The target was a bacterial type II toxin-antitoxin system HicA family toxin: MKSYSSREVIKALQADGWYQVNVVGSHHQFKHPTKKGRVTVKHPDKDIPRKTLDSIERQSGLRFR

The starting antibody Fv, with heavy (HC) and light (LC) chains each numbered sequentially: VH: EVQLVESGGGVVQPGGSLRLSCAASGFTDKFYRMSWIRQAPGKGLEWVSGINIFNGNTYYRDSVKGRFTISRDNSRKTLYLQMNSLRAEDTAVYYCARMDYGIGSPGGFDYWGQGTTVTVSS VL: DIVMTQTPLSLPVTPGEPASISCRSNQDLSFDGYNNFLEWYLQKPGQSPRLLIYKASNRYSGVPDRFSGSGAGTDFTLRISRVEAEDVGVYYCMQSLQQVRTFGQGTKVDIK

A model of the two together, with the target as the first chain:
Amino acid sequence: MKSYSSREVIKALQADGWYQVNVVGSHHQFKHPTKKGRVTVKHPDKDIPRKTLDSIERQSGLRFR
Amino acid sequence: EVQLVESGGGVVQPGGSLRLSCAASGFTDKFYRMSWIRQAPGKGLEWVSGINIFNGNTYYRDSVKGRFTISRDNSRKTLYLQMNSLRAEDTAVYYCARMDYGIGSPGGFDYWGQGTTVTVSS
Amino acid sequence: DIVMTQTPLSLPVTPGEPASISCRSNQDLSFDGYNNFLEWYLQKPGQSPRLLIYKASNRYSGVPDRFSGSGAGTDFTLRISRVEAEDVGVYYCMQSLQQVRTFGQGTKVDIK
């Protein structure tokens, strides 16, 4: 079972073209020029829960398996 | 440290094929992009193609779509550019370059190879 | 495609004096209203390009503080406060907003 830190998830999002548009508290928000919606990542977080990763996958189209 | 070394350049006739390689070393993770950027003799820089190393998504400038294929071998840290149906306007020095990411990281190409020369002439 | 236009294309300079290079895009590079997705590179004679400035105004590590970037939206400037002989070469702007990157034509900086 693979786990991911928020650092790794943010790097993966940015490498796919997502860019940070806002930070509210510890929550970093990302948008993409051609994909709809927002992706929110709590940062820092050493070990993002699987349920949260599933939500990020749905919103971003990325796979973290 | 991070090093990028291109190879596979040469002289070919129009319509020919070449495969370029970029050997990459010194990477600590897989959350980055690699690109091919070319420079025709006496001309400026032109981005050609890119790949997201993490998920394998690829991107191409319109003039090379259908002719060029970017790919990678993460276990060997090698980037490839397969160039088919080559034309005179593809004559250039080809660089591979890396873009890393993260909070506060640059959004540009921070590492470049020394380039490999492709000449397409009849 | 986003078209990047640099002026001037050739810039003769005297060491010790300031220099400026303009870069204009045909589209707003600030898409989010916050970040400007514009980079500057220097290619010294016989060398590969190197990154100078990212996100319009941030100096890359190891870049001397005489280099600065400014601008937003569609108009950007690279400034060298006091040109040194080692600064000769061709300067390129690049947009990084779209997945398909595009460069300006380049500005050749030479000593007079």

Everything said here about structure and binding is a computer model's prediction rather than a measurement.

The first mutant combined HC Phe31→Asp with LC Leu97→Ala and was predicted to bind worse. In CDR-H1, Phe31 had rested against the target's Tyr4, Glu8, Lys11 and Ala12, whereas LC Leu97 only grazed target Pro33. The model could not place the mutant reliably, plausibly because a broad ring had become a small acid near target Glu8. The starting design remained the parent sequence.

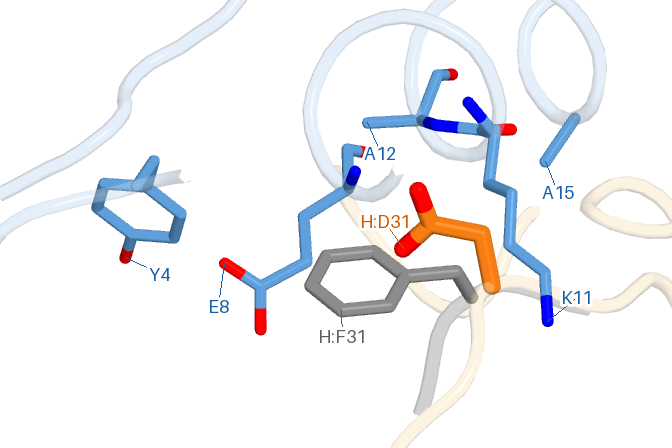
HC Phe31→Asp is overlaid on the parent's pose by target Tyr4, Glu8, Lys11 and Ala12, with the old side chain gray, the new one orange and the target blue. Only one of the repeated predictions is pictured each time, with dashes for its possible hydrogen bonds; the text follows the consensus of the predictions, so the two can differ.

With HC Arg33→Val and LC Phe31→Leu, the antibody was expected to be a stronger binder. HC Arg33 had hydrogen-bonded to the backbone of target Ala15, which valine merely brushed. In CDR-L1, leucine kept the ring's contacts with target Tyr19 and Pro33. Removing a long, charged side chain beside a small nonpolar residue may have helped, though neither edit was tested alone. This became the parent sequence.

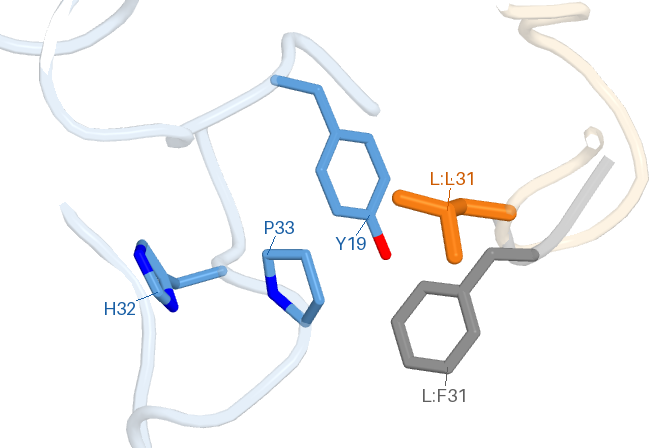
LC Phe31→Leu is shown with target Tyr19, His32 and Pro33.

Three edits in CDR-H3, HC Tyr101→Phe, Gly102→Glu and Ile103→Val, gave a mutant predicted to bind better. The ring at 101 still lay on target Gln14 and Ala15. The new glutamate formed salt bridges with target Arg7 and Lys11, and valine kept target Ile10 while trading His28 and His43 for Arg7. An acid facing this basic stretch of helix was a plausible contributor. All three edits were carried forward.

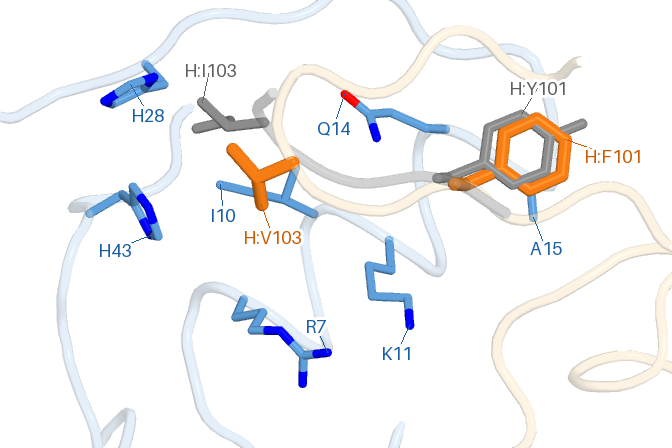
HC Ile103→Val and Tyr101→Phe appear with target Arg7, Ile10, Gln14 and Ala15.

Pairing HC Phe101→Tyr with LC Leu31→Tyr led to a far weaker expected binder. Both tyrosines kept their predecessors' packing, the HC one on target Gln14 and Ala15 and the LC one on target Tyr19 and Pro33. A backbone hydrogen bond from HC 101 to target Gln14 disappeared, but that hardly explained so large a drop. The parent sequence stood.

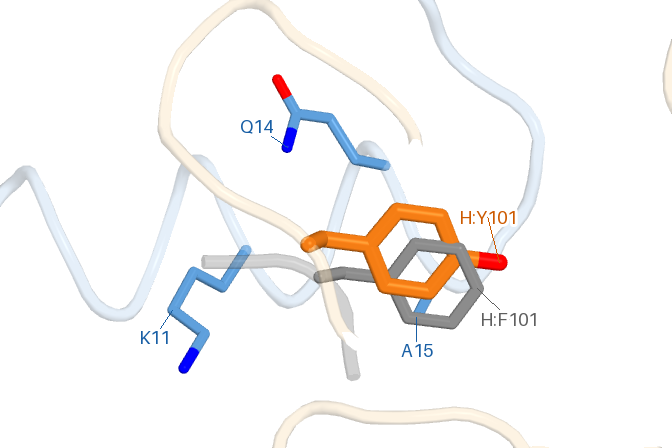
HC Phe101→Tyr is drawn beside target Lys11, Gln14 and Ala15.

The mutant bearing HC Asn57→Lys, Ser105→Ile and Gly107→Ile was predicted to bind better. In CDR-H2, lysine turned a glancing contact with target Asp16 into a salt bridge, despite the nearby positive charge of target Lys35. HC Ile105 gained a backbone hydrogen bond to target Gln14, while HC Ile107 made no lasting contact. Elsewhere, LC Asp32 paired with target Lys31, and HC Glu102 let go of target Lys11. No single edit could be credited, and the trio joined the parent sequence.

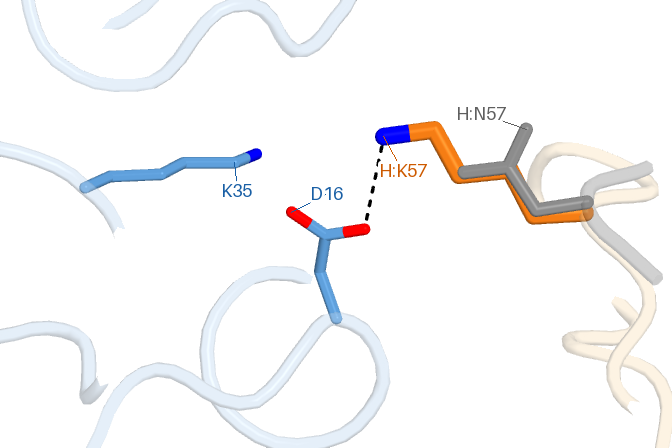
HC Asn57→Lys is shown with target Asp16 and Lys35.

HC Asn52→Ser with LC Tyr34→Asp left predicted binding essentially unchanged. Serine gave up asparagine's packing and backbone hydrogen bond at target Ala15, and aspartate lost tyrosine's contact with target Val21. Those interactions seemed dispensable, but the parent sequence was retained.

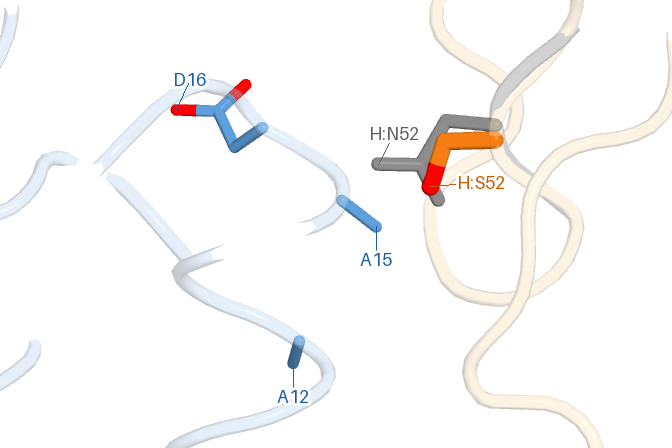
HC Asn52→Ser sits near target Ala12, Ala15 and Asp16.

After HC Val33→Ile, Val103→Ile and Gly104→Asp, the antibody was expected to be a weaker binder. Both isoleucines preserved the valines' packing. Aspartate, however, lost glycine's backbone hydrogen bond to target Gln14, and HC Glu102 lost its salt bridge to target Arg7. A side chain at 104 may have disturbed the loop. None of these edits was kept.

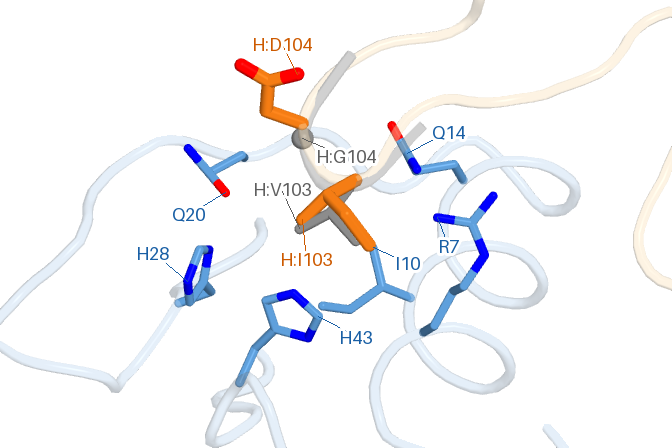
HC Val103→Ile and Gly104→Asp appear among target Arg7, Ile10, Gln14 and Gln20.

Predicted binding was far worse with HC Phe31→Gln and Phe101→Gln. The two rings had covered the target helix from Glu8 to Ala15, and without them no dependable pose emerged. Flexible, polar amides were probably poor substitutes over the exposed alanines. The parent sequence stayed in place.

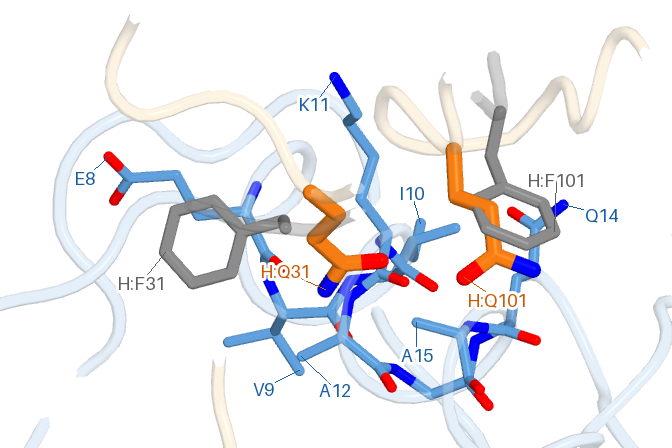
HC Phe31→Gln and Phe101→Gln are laid onto the parent's pose along target Glu8 to Ala15.

HC Phe31→Val, HC Glu102→Ile and LC Leu31→Tyr together made a much weaker predicted binder. Valine held none of the ring's contacts, suggesting that being hydrophobic was not enough without reach. Isoleucine could not form glutamate's salt bridge to target Arg7, although HC Asp29 picked that partner up. The LC tyrosine added contact with target Pro33, while neighboring LC Asp32 lost its bonds to target Tyr19 and Lys31. The mutant was set aside.

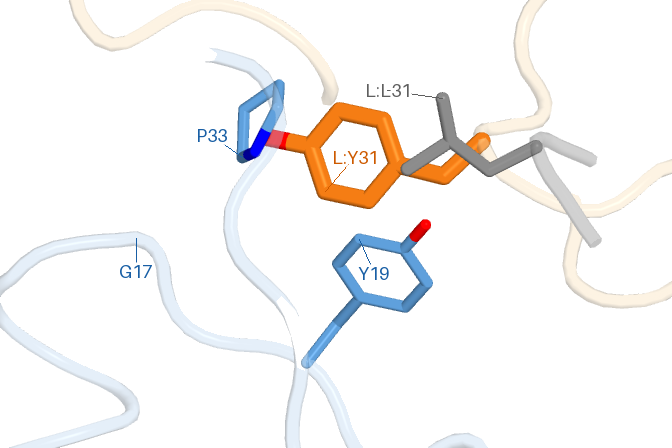
LC Leu31→Tyr is drawn with target Gly17, Tyr19 and Pro33.

A mutant carrying HC Phe54→His, Lys57→Asn and Val103→Ile was predicted to bind far worse. In CDR-H2, Phe54 had nestled against target Tyr4, Ala12 and Phe64. Histidine kept only Ala12 and added a hydrogen bond to the backbone of target Arg63. Asparagine surrendered the salt bridge to target Asp16, while isoleucine packed as valine had. Lost aromatic packing was one likely cost, and the parent sequence was unchanged.

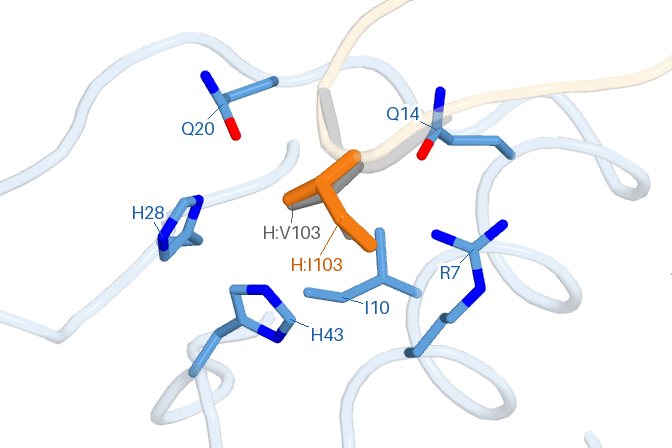
HC Val103→Ile is shown by target Arg7, Ile10 and His43.

For HC Gly104→Phe with LC Tyr34→Asn, the prediction was worse binding. The new ring reached target Ile10, Gln20, His28, Phe30 and His43, and the backbone bond to target Gln14 survived. Yet HC Asp100 lost its salt bridge to target Lys11, and the LC asparagine lost contact with target Val21. Since aspartate had been tolerated at LC 34, suspicion fell on replacing the glycine, extra packing notwithstanding. Neither edit was adopted.

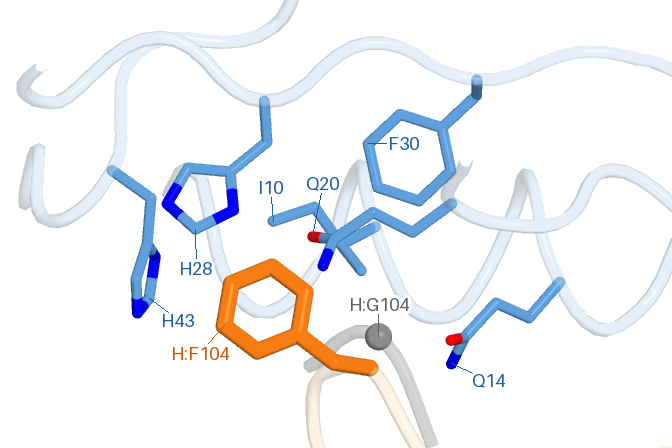
HC Gly104→Phe appears with target Ile10, Gln20, His28, Phe30 and His43.

HC Lys57→Met plus LC Tyr34→Phe was expected to bind about as well as the parent sequence, which was kept. Methionine abandoned the salt bridge to target Asp16, phenylalanine did not hold target Val21, and LC Asp32 lost its polar contacts. The lysine's bridge thus appeared to be worth little, perhaps because repulsion from target Lys35 offset it.

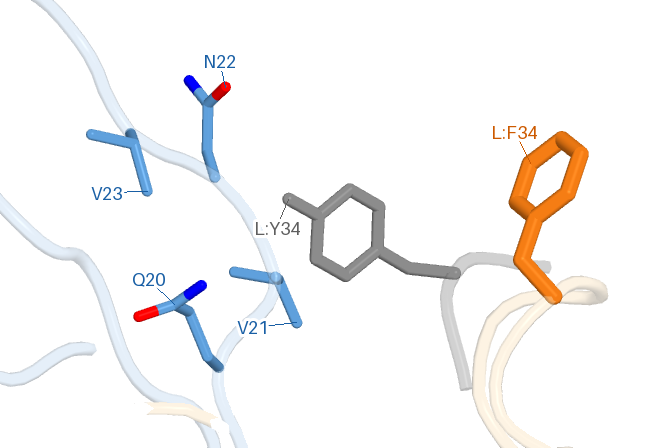
LC Tyr34→Phe lies near target Gln20, Val21 and Asn22.

The edits HC Phe31→Tyr, Asn52→Ser and Phe101→Tyr yielded a far weaker expected binder. HC Tyr31 lost contact with target Tyr4, serine loosened from target Ala15, and HC Tyr101 packed as before. Salt bridges to target Lys11 and Asp16 also vanished. Because the serine had been tolerated earlier, the added hydroxyls were the likelier cause, possibly being hard to accommodate against the helix. The parent sequence stood.

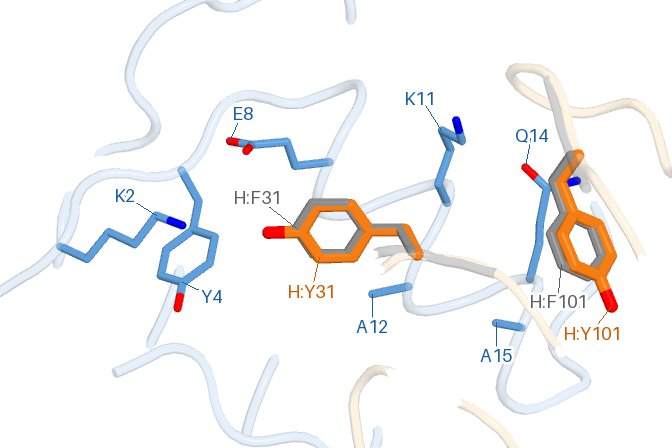
HC Phe31→Tyr and Phe101→Tyr are shown with target Tyr4, Lys11, Ala12, Gln14 and Ala15.

With HC Val103→Leu and LC Leu97→Gln, binding was predicted to be much worse. Leucine retained target Ile10 and His43 but missed Arg7, and HC Ile105 lost its backbone bond to target Gln14. Neither residue at LC 97 steadily touched the target. Valine's branching next to the backbone may have helped shape CDR-H3, though an indirect LC effect could not be excluded. Both edits were dropped.

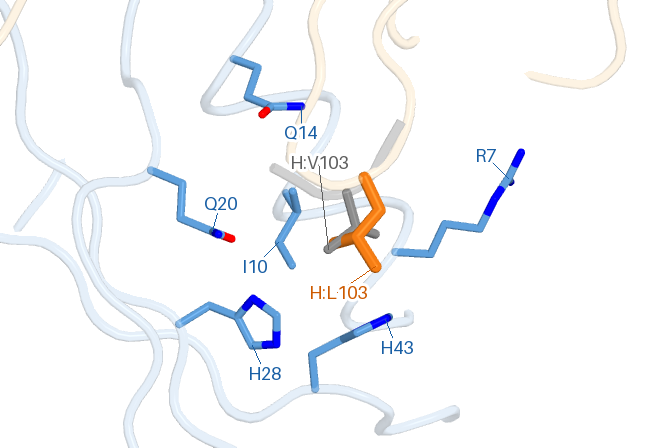
HC Val103→Leu is drawn with target Arg7, Ile10, Gln14 and His43.

The combination of HC Val33→Ala, HC Phe54→Tyr and LC Leu31→His was expected to be a far weaker binder. Alanine scarcely reached target Ala15. Tyrosine hydrogen-bonded to target Tyr4 and the Arg63 backbone but left Ala12, and histidine hydrogen-bonded to target Tyr19. These new bonds apparently could not repay the poorer helix packing and the lost salt bridges to target Asp16 and Lys31. The parent sequence was retained.

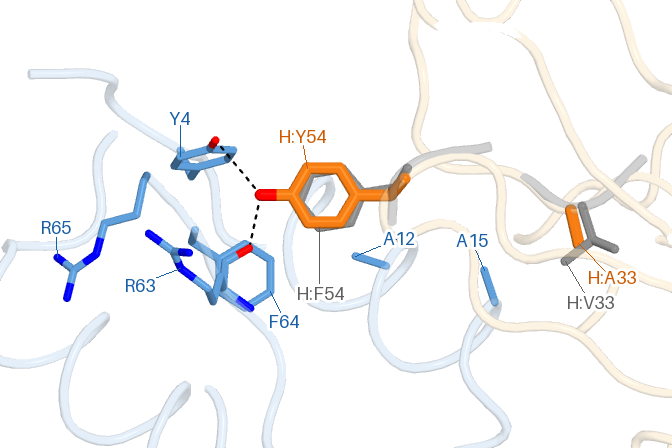
HC Phe54→Tyr and Val33→Ala appear with target Tyr4, Ala12, Ala15, Arg63 and Phe64.

HC Asp29→Asn, Val103→Ser and Ile105→Trp produced a mutant predicted to bind far worse. The edits removed the charge that paired with target Lys11, put a polar group where valine had met target Ile10, and added bulk to CDR-H3. With no trustworthy pose, their effects could not be separated, and none was kept.

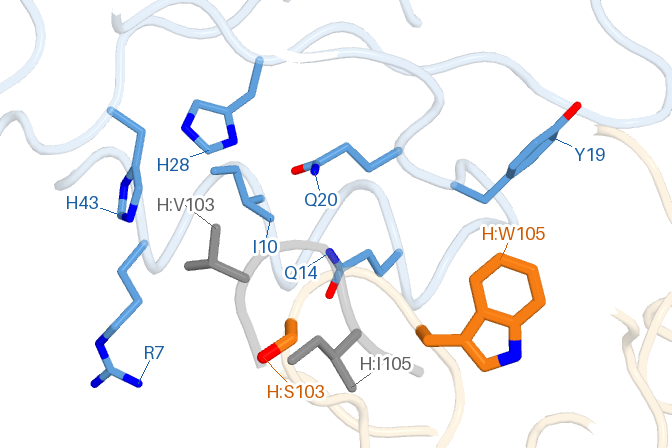
HC Val103→Ser and Ile105→Trp are shown near target Arg7, Ile10, Gln14 and Tyr19.

The best design was therefore the standing parent sequence, with HC Val33, Lys57, Phe101, Glu102, Val103, Ile105 and Ile107 and LC Leu31. It had a confidently modelled interface and was predicted to bind far better than the start.

Its sequence was: VH: EVQLVESGGGVVQPGGSLRLSCAASGFTDKFYVMSWIRQAPGKGLEWVSGINIFNGKTYYRDSVKGRFTISRDNSRKTLYLQMNSLRAEDTAVYYCARMDFEVGIPIGFDYWGQGTTVTVSS VL: DIVMTQTPLSLPVTPGEPASISCRSNQDLSLDGYNNFLEWYLQKPGQSPRLLIYKASNRYSGVPDRFSGSGAGTDFTLRISRVEAEDVGVYYCMQSLQQVRTFGQGTKVDIK

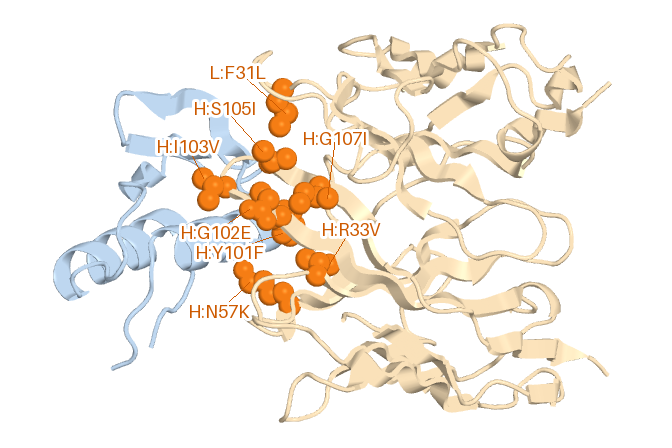
The whole complex shows the target in pale blue, the binder in pale orange and side chains that differ from the start as orange spheres.

What this target wanted had to be inferred from grouped edits. The predictions favored nonpolar cover for its helix: phenylalanines at HC 31, 54 and 101 over target Ala12, Ala15 and their neighbors, and compact valines at HC 33 and 103. They favored acids at HC 29, 100 and 102 facing target Arg7 and Lys11, and a CDR-H3 backbone, with glycine at 104, bonded to target Gln14. On the target's strand, Tyr19 was well served by LC Leu31 and Phe37, while HC 52, HC 57 and LC 34 tolerated some change. The edits to avoid were smaller or more polar replacements for the three HC phenylalanines, even tyrosine, along with polar rings at LC 31 and side chains at HC 104, however many new contacts they offered.